The target was a flavin reductase from Pseudomonadota.

Target sequence: MPELNPAEFRHAASRFTTGVTVITSLARNKEIIGMTANSFMTVSLSPPTVLVSVMNGRTLNAIEHSGKFAINVLPAAAKDISNHFAGRPVPGLTPDFAKSRGMPKLKEAIAYFDCRIEKFIQVADHTLLVAKVNDCCYKDVEDPLIFFSSQYHSLNAEI

Starting nanobody, numbered sequentially along the chain: QVQLVESGGGLVQAGGSLRLSCAASGFTYDNLFMWWYRQAPGKEREWVAAINTGSGDTWYADSVKGRFTISRDNAKNTVYLQMNSLKPEDTAVYYCNVSNADVNFPYFSYWGQGTQVTVSA

The two are predicted to dock like this:
């Protein structure tokens, strides 16, 4: 059978709208490290369980070592933070972190989940991080950053 | 700053060969998809070939299979398109594109300026 064209697969996947998160952890040297991801999903209320799919890289290596990470859901205004953690550093941008007993929390996050790994599941060039949530918090007043058609968006009017 | 620089285009007779280069800089990810597309005058841009620079996996459009080879030099952050047995219908502007290999979040997808390939009968 013909191999599926990766450009066609990527284009089809781009039709699915998501929020945007930054996955954060600590490297061995205590450096804050993170990556942008839109693969976040909730799995279970009891026990409180989440999943995220991540690629090989420095952030995954840190999480494999520590067994811990946080999920930071981004507001509409945080496009530059998303780009920074997506491998496109913005000159002069220094991400701002709140005090946290857990893994690093972005000050602008509209939701935060402090996570402990339950399972690593390797699937092709990604690893699924199944994790229990130790703590979470949220803000009600800010709109989320949205990703659709390979572009950032904000919410429009309620239908 | 992300930059892509294509080179190696030119005029060649049918049956000849060219090697295109795409030098990429400004990325912090280990795994990238690097793509070649082409656009002939009055036509839609079409995909030609792709490589995952981490795994080395390659993909080709049916119209170029067996004639074109995509390859990489990770030390130089450069991807090549070796084009053999060129035909007049291969005449187009060839574009390099780079994106992260994460199919769910191609947050950086950048295009080069393109390089002209002209194949004469």
């Amino acid at each position: 059978m013909p191999e599926l064209n990766p450009a066609e697969f990527r284009h089809a996947a781009s039709r699915f709208t998501t929020g945007v998160t930054v996955i954060t952890s600590l490297a061995r040297n205590k450096e804050i490290i993170g990556m942008t991801a839109n693969s976040f999903m909730t799995v279970s209320l009891s026990p409180p369980t989440v999943l995220v799919s991540v690629m090989n890289g420095r952030t995954l290596n840190a999480i494999e070592h520590s067994g811990k990470f946080a999920i930071n859901v981004l507001p509409a205004a945080a496009k530059d933070i998303s780009n920074h953690f997506a491998g496109r550093p913005v000159p002069g941008l220094t991400p701002d972190f709140a005090k946290s007993r857990g893994m690093p929390k972005l000050k602008e996050a509209i939701a935060y989940f402090d996570c402990r790994i339950e399972k690593f599941i390797q699937v092709a060039d990604h690893t699924l991080l199944v994790a229990k949530v130790n703590d979470c918090c949220y803000k009600d007043v800010e709109d989320p950053l949205i990703f659709f058609s390979s572009q950032y968006h904000s919410l429009n009017a309620e239908i | 700053q992300v930059q892509l620089v294509e080179s190696g285009g030119g005029l060649v007779q049918a049956g000849g060969s060219l090697r295109l280069s795409c030098a990429a800089s400004g990325f912090t990810y280990d795994n990238l998809f690097m793509w070649w597309y082409r656009q002939a005058p009055g036509k839609e841009r079409e995909w030609v070939a792709a490589i995952n620079t981490g795994s080395g996996d390659t993909w080709y459009a049916d119209s170029v299979k067996g004639r074109f080879t995509i390859s990489r030099d990770n030390a130089k952050n450069t991807v090549y398109l070796q084009m053999n047995s060129l035909k007049p219908e291969d005449t187009a502007v060839y574009y390099c594109n780079v994106s992260n290999a994460d199919v769910n979040f191609p947050y950086f997808s950048y295009w080069g300026q393109g390089t002209q390939v002209t194949v004469s009968a």

Nothing here was measured: all structures and binding effects are computational predictions.

The first candidate made the replacements Y107W and F108I in the binder's CDR3 loop. The starting nanobody could not be placed reliably on the target, so neither old residue had known partners. All told, the variant was predicted to bind about as well as the start, which remained the running best. Its placement was also uncertain.

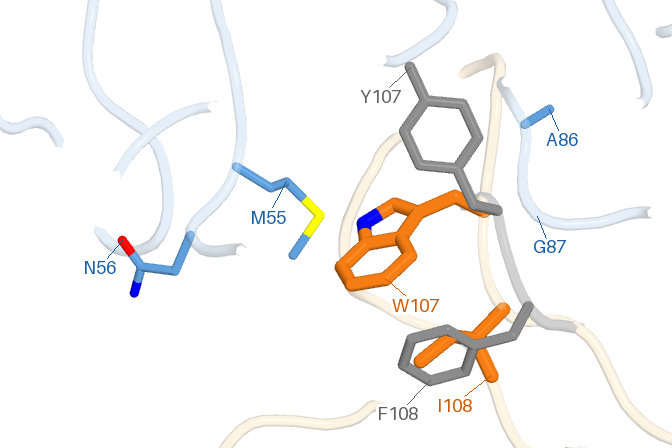
Y107W and F108I near target M55, N56, A86 and G87, with the old binder overlaid on the new pose, old side chains gray, new ones orange and target residues blue. Each close-up shows one of several predicted models, with close polar atoms joined by dashes; the text goes by what most predictions agree on, which may be fewer bonds.

Next came F105Y and P106E, at CDR3 positions that likewise had no assignable contacts. The binder bearing them was predicted to perform like the running best. Adding a hydroxyl and exchanging a rigid proline for an acid produced no dependable binding geometry.

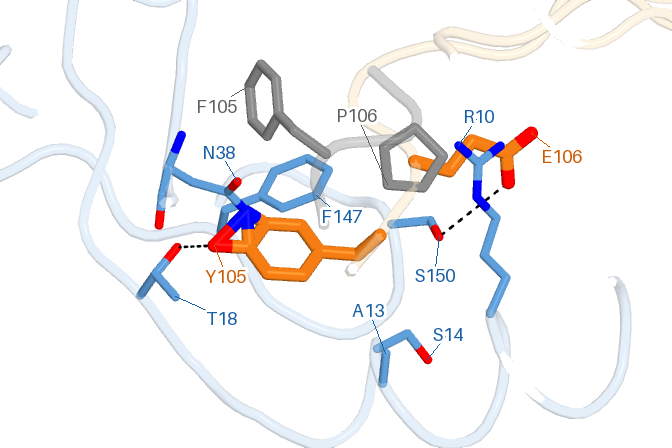
F105Y and P106E with target R10, N38 and F147 among the surrounding residues.

Y110I changed a tyrosine at the end of CDR3 whose partners were unknown. Binding was modelled for this replacement, which neither helped nor hurt. With the complex still unresolved, the result said little about what the position preferred.

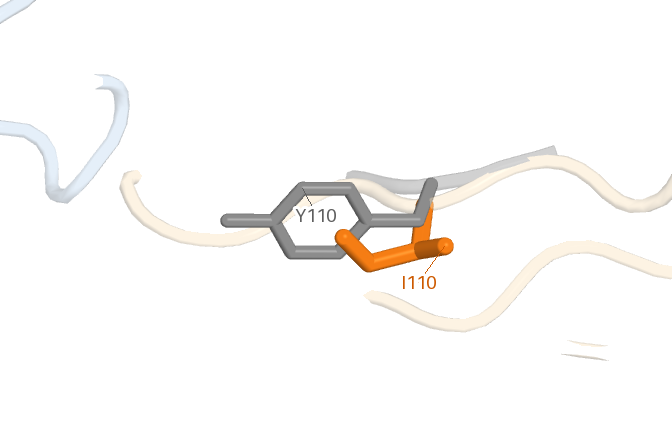
Y110I, with the old binder overlaid on the new pose and no target residue close enough to draw.

N31G in CDR1 was combined with Y107L and Y110F in CDR3, all at sites without established contacts. Against the running best, the set was predicted to leave binding essentially unchanged. Trimming these side chains gave the nanobody no clearer place on the target.

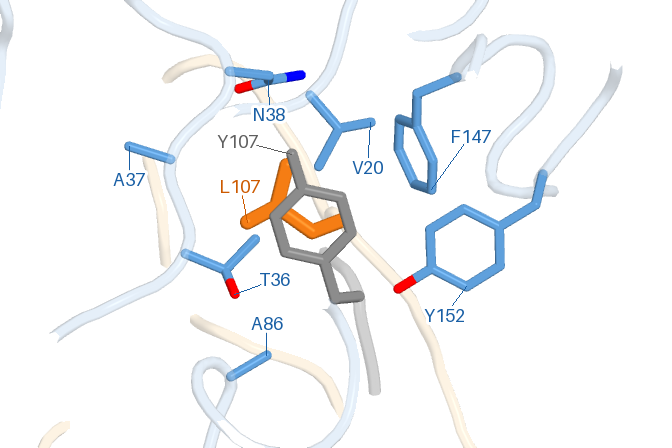
Y107L among target residues including T36, N38, A86 and F147.

The N31L, W59T and Y110N variant altered all three CDR loops, again where no partners could be named. Toward the target, it was predicted to be a weaker binder than the running best. Losing aromatic surface at binder positions 59 and 110 might have mattered, but there were no trustworthy contacts to check this against.

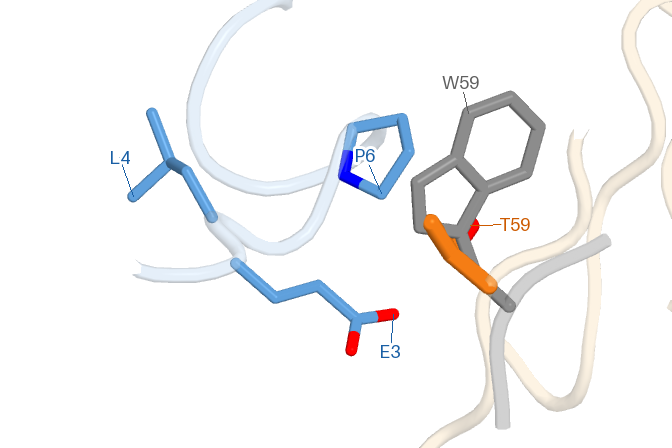
W59T beside target E3, L4 and P6.

F105W enlarged a CDR3 ring whose surroundings were still uncertain. All told, the variant was predicted to bind no differently. It remained poorly located, suggesting that more aromatic bulk at this position was not enough to anchor the loop.

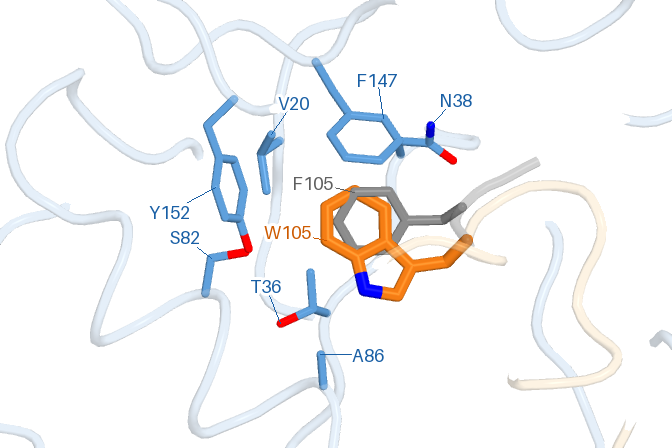
F105W among target residues including T36, N38, A86 and F147.

T28V exchanged a hydroxyl for a methyl group at a CDR1 site with no defined contacts. The binder bearing it was predicted to match the running best. No reliable pose emerged, so the value of the hydroxyl could not be judged.

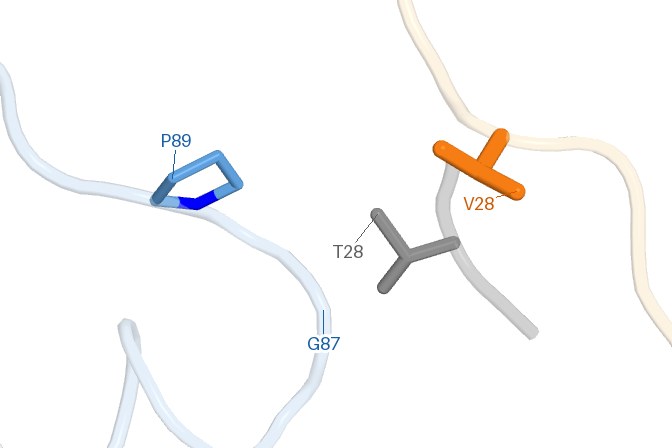
T28V near target G87 and P89.

F105R put a long, positively charged side chain in place of the CDR3 phenylalanine, whose partners were unknown. This replacement was predicted to help binding, and the candidate became the running best. The complex now had a credible geometry. Binder R105 lay against target M35 and hydrogen-bonded to the backbone of target T36 and F85, while its own backbone bonded to target N38. Arginine carries several hydrogen-bond donors on a flexible stalk, so it probably reached backbone carbonyls that the aromatic residues tried here could not engage as well.

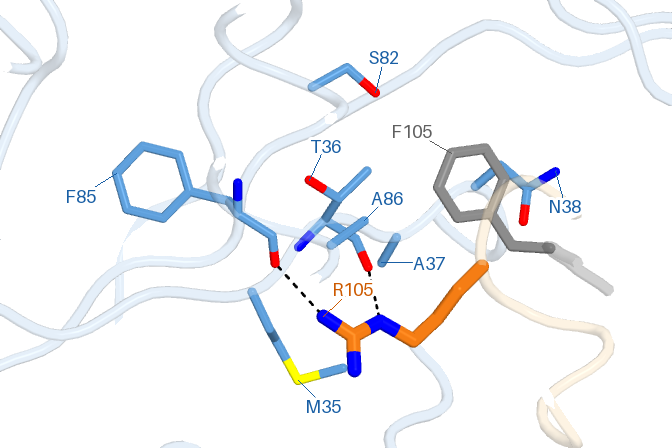
F105R with target M35, T36, N38 and F85 among its neighbors.

D57T, S99D and Y107G were then tried on this R105 background. Binder D57, in CDR2, had no persistent contact, but S99 hydrogen-bonded to target R10, and Y107 rested against target R10, F147 and S150. Against the running best, the set was predicted to make a poorer binder. The pose became unreliable. An aspartate near an arginine might look attractive, but any benefit was apparently outweighed, perhaps by a poor fit or by the loss of the tyrosine ring.

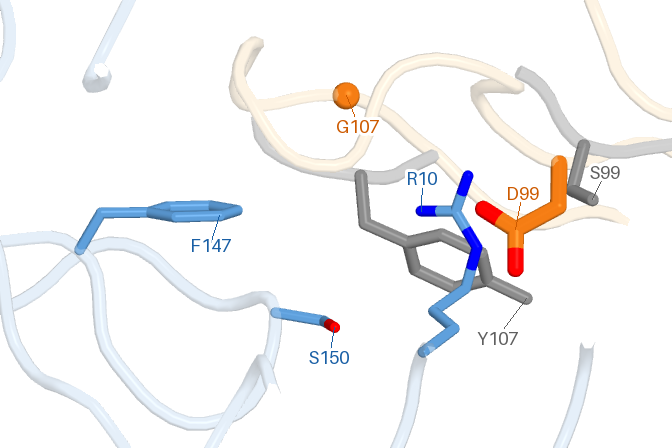
Y107G and S99D with target R10, F147 and S150.

The Y29F and F108Y variant was built from the running best, in which binder Y29 of CDR1 made no lasting contact and F108 leaned on target R88. It was predicted to be neither stronger nor weaker, and was set aside. Binder F29 stayed unengaged and Y108 kept the R88 contact, consistent with the ring mattering more than the hydroxyl. Elsewhere, binder W35 met target P6 and binder Y110 gained a hydrogen bond to target R88, showing that extra contacts need not improve a prediction.

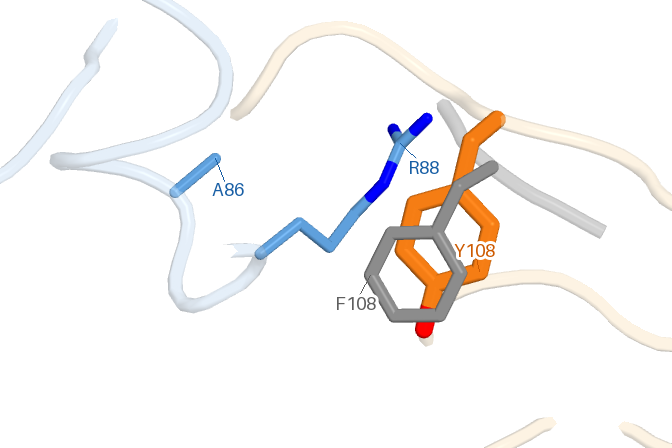
F108Y beside target A86 and R88.

The next candidate carried T58Y, Y107R and Y110Q. Binder T58, in CDR2, had no stable partner, whereas Y107 covered target R10, F147 and S150, and Y110 lay against target R88. All told, the variant was predicted to bind much more weakly, and its placement became uncertain. Two rings that had rested on target arginines were gone, and the new arginine may have been repelled by target R10. Neither explanation was tested separately.

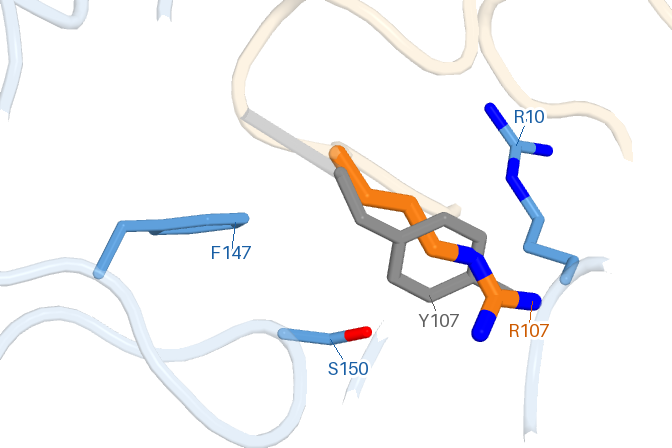
Y107R with target R10, F147 and S150.

S99V replaced the CDR3 serine that hydrogen-bonded to target R10. The binder bearing it was predicted to underperform the running best, and no longer settled into a clear pose. Valine is branched and has no side-chain hydrogen-bonding group, so it may have both crowded the arginine and removed its partner. Together with the earlier aspartate candidate, this suggested a preference for a small, neutral, polar residue.

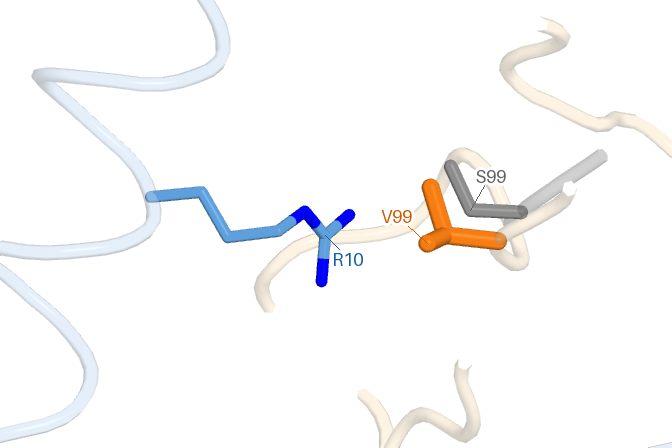
S99V beside target R10.

A101G, D102Q and Y110S all fell in CDR3. Binder A101 grazed target R10 and M55, D102 touched target M55 and hydrogen-bonded to target H126, and Y110 contacted target R88. The combination was predicted to hurt binding, and left the new contacts undefined. Glutamine is longer than aspartate and uncharged, so it may have suited the histidine less well. A looser loop from glycine or the missing tyrosine ring could equally have been responsible.

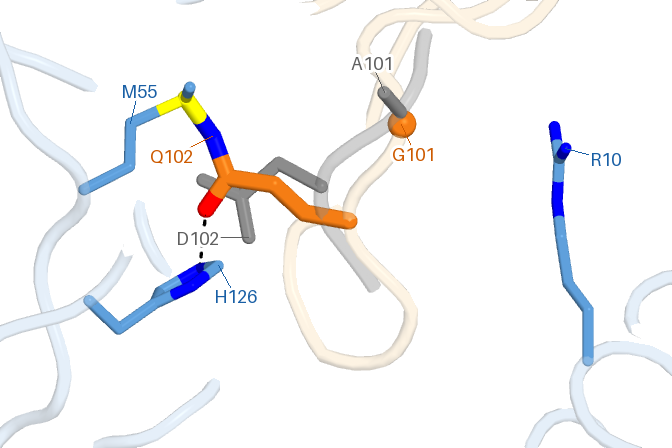
D102Q and A101G with target R10, M55 and H126.

N31W and V103W introduced two large rings. Binder N31 had rested on target M55, and V103 had only brushed target F9, A13 and N38. Against the running best, the pair was predicted to yield a poorer binder, with no dependable pose. Light contact does not imply a large cavity, and tryptophan may have been too bulky at either site.

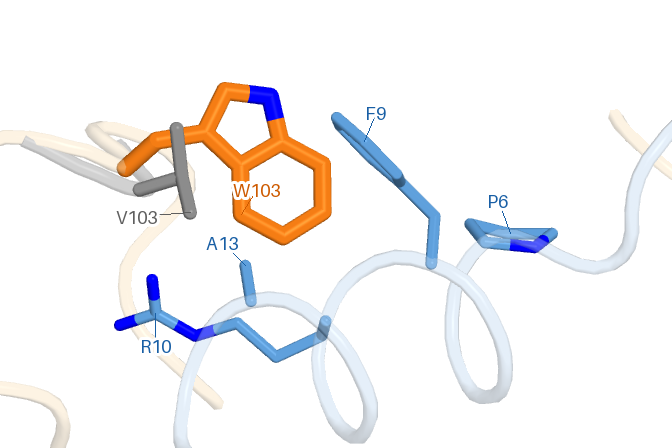
V103W near target P6, F9, R10 and A13.

Another variant combined N100P, Y107W and F108I. The backbone of binder N100 had hydrogen-bonded to target R10, Y107 had contacted target R10, F147 and S150, and F108 had touched target R88. Toward the target, this variant was predicted to be the stronger binder, and it became the running best.

The interface rearranged. Binder P100 had no steady partner, W107 lay against target R88, and I108 reached target R88, Q151 and Y152. Binder V2 also met target R88, and binder W35 met target P6 and R10, while binder R105 lost its contacts with target M35, T36 and N38. Proline may have stiffened the loop in a shape that presented more nonpolar surface. Y107W and F108I had made no difference in the first candidate, but that one lacked both R105 and P100, so the gain could not be assigned to proline alone.

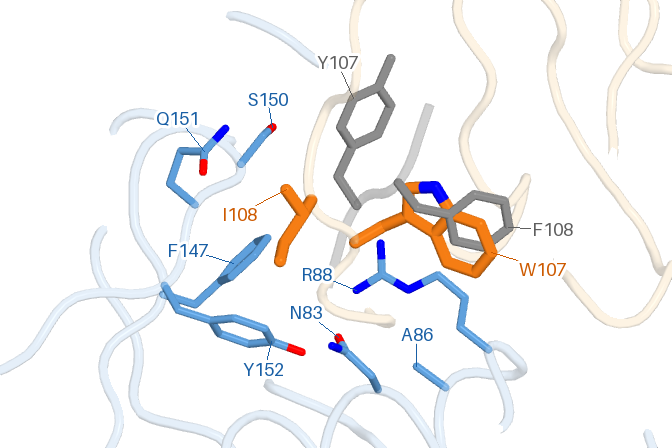
Y107W and F108I with target R88, F147, Q151 and Y152 among the nearby residues.

F27S, P106A and W107L each reduced a side chain. Binder F27, in CDR1, skimmed target G87 and R88, P106 nestled against target V20, T36, A37, N38 and F147, and W107 lay on target R88. All told, the variant was predicted to bind far more weakly, and could not be positioned reliably. Proline's snug fit and rigidity were plausible losses, as was tryptophan's broad face. Earlier changes at positions 106 and 107 had seemed harmless, but only in a binder with no defined interface.

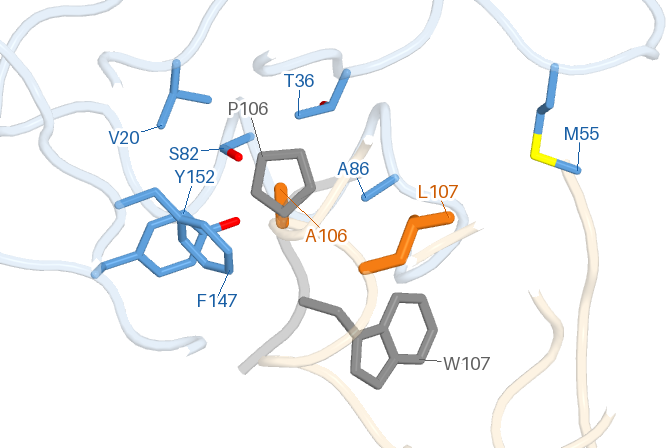
P106A and W107L among target residues including V20, T36, A86 and F147.

R105G removed the arginine side chain, which by now lay against target A86 and hydrogen-bonded to its backbone. The binder bearing it was predicted to fall far below the running best, and its pose became doubtful. This single replacement supported the idea that the arginine anchored CDR3, although glycine's flexibility may have added to the damage.

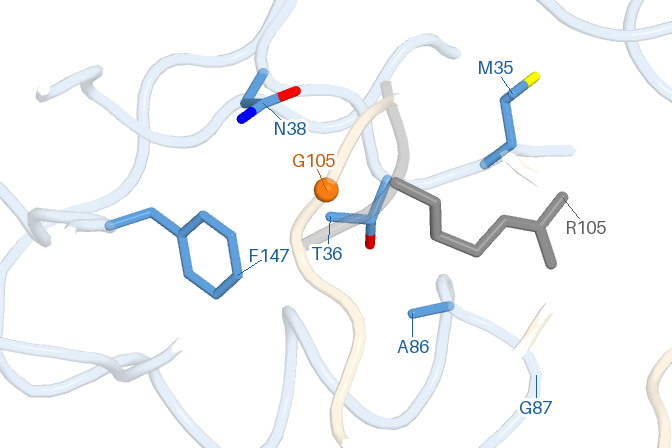
R105G with target M35, T36, A86 and G87 among its neighbors.

V103I and I108Y were tried together. Binder V103 made only glancing contact with target F9, N38 and H126, while I108 touched target R88, Q151 and Y152. The pair was predicted to help binding, and was carried forward. Binder I103 now sat against target F9, and Y108 kept target Q151 and Y152 as neighbors while its backbone hydrogen-bonded to target R88. Binder Y29 gained a backbone-to-backbone bond with target G87, and the backbone of binder P100 bonded to target R10. One extra carbon at position 103 may have filled a small gap, and the ring at 108 may have seated the loop better, but their contributions were not separated.

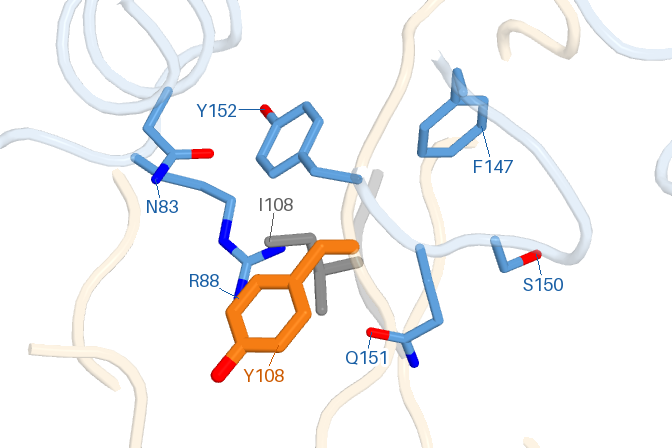
I108Y with target R88, S150, Q151 and Y152 among the surrounding residues.

That candidate was the best overall, differing from the start by N100P, V103I, F105R, Y107W and F108Y. It was predicted to bind far better than the starting nanobody, although its modelled interface was only moderately certain.

Final sequence: QVQLVESGGGLVQAGGSLRLSCAASGFTYDNLFMWWYRQAPGKEREWVAAINTGSGDTWYADSVKGRFTISRDNAKNTVYLQMNSLKPEDTAVYYCNVSPADINRPWYSYWGQGTQVTVSA

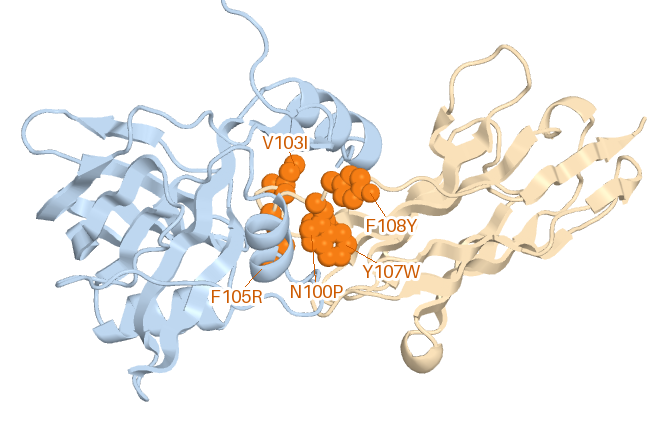
The whole final complex, with the target pale blue, the binder pale orange and side chains that differ from the start as orange spheres.

The predictions favored a binder that gripped this target mainly through CDR3. The clearest preferences, each tested by single replacements, were arginine at binder position 105, bonding to the backbone of target A86, and a small polar serine at 99, beside target R10. Evidence from combined replacements favored proline at 100, a medium-sized hydrophobic residue at 103 against target F9, and proline at 106 against target T36 to N38 and F147. It also favored aromatic rings at 107 and 108, facing target R88 and target Q151 and Y152 respectively.

Polar contacts in the final model linked binder D102 to target H126, binder N104 to target N38, S53 and H126, and the backbone of binder S109 to target S150 and Q151. Around them, binder T28 and Y29 bonded to the backbone of target G87, and the aromatic binder residues F33, W35, Y37, W47 and W59 covered the target's N-terminal stretch between N5 and H11. Most of these supporting positions were never tested alone.

The predictions argued against removing the arginine at binder position 105 or putting valine at 99. More tentatively, they disfavored shrinking 106 and 107, placing a positive charge at 107, forcing tryptophan into 31 and 103, and trading the ring at 110 for a polar side chain.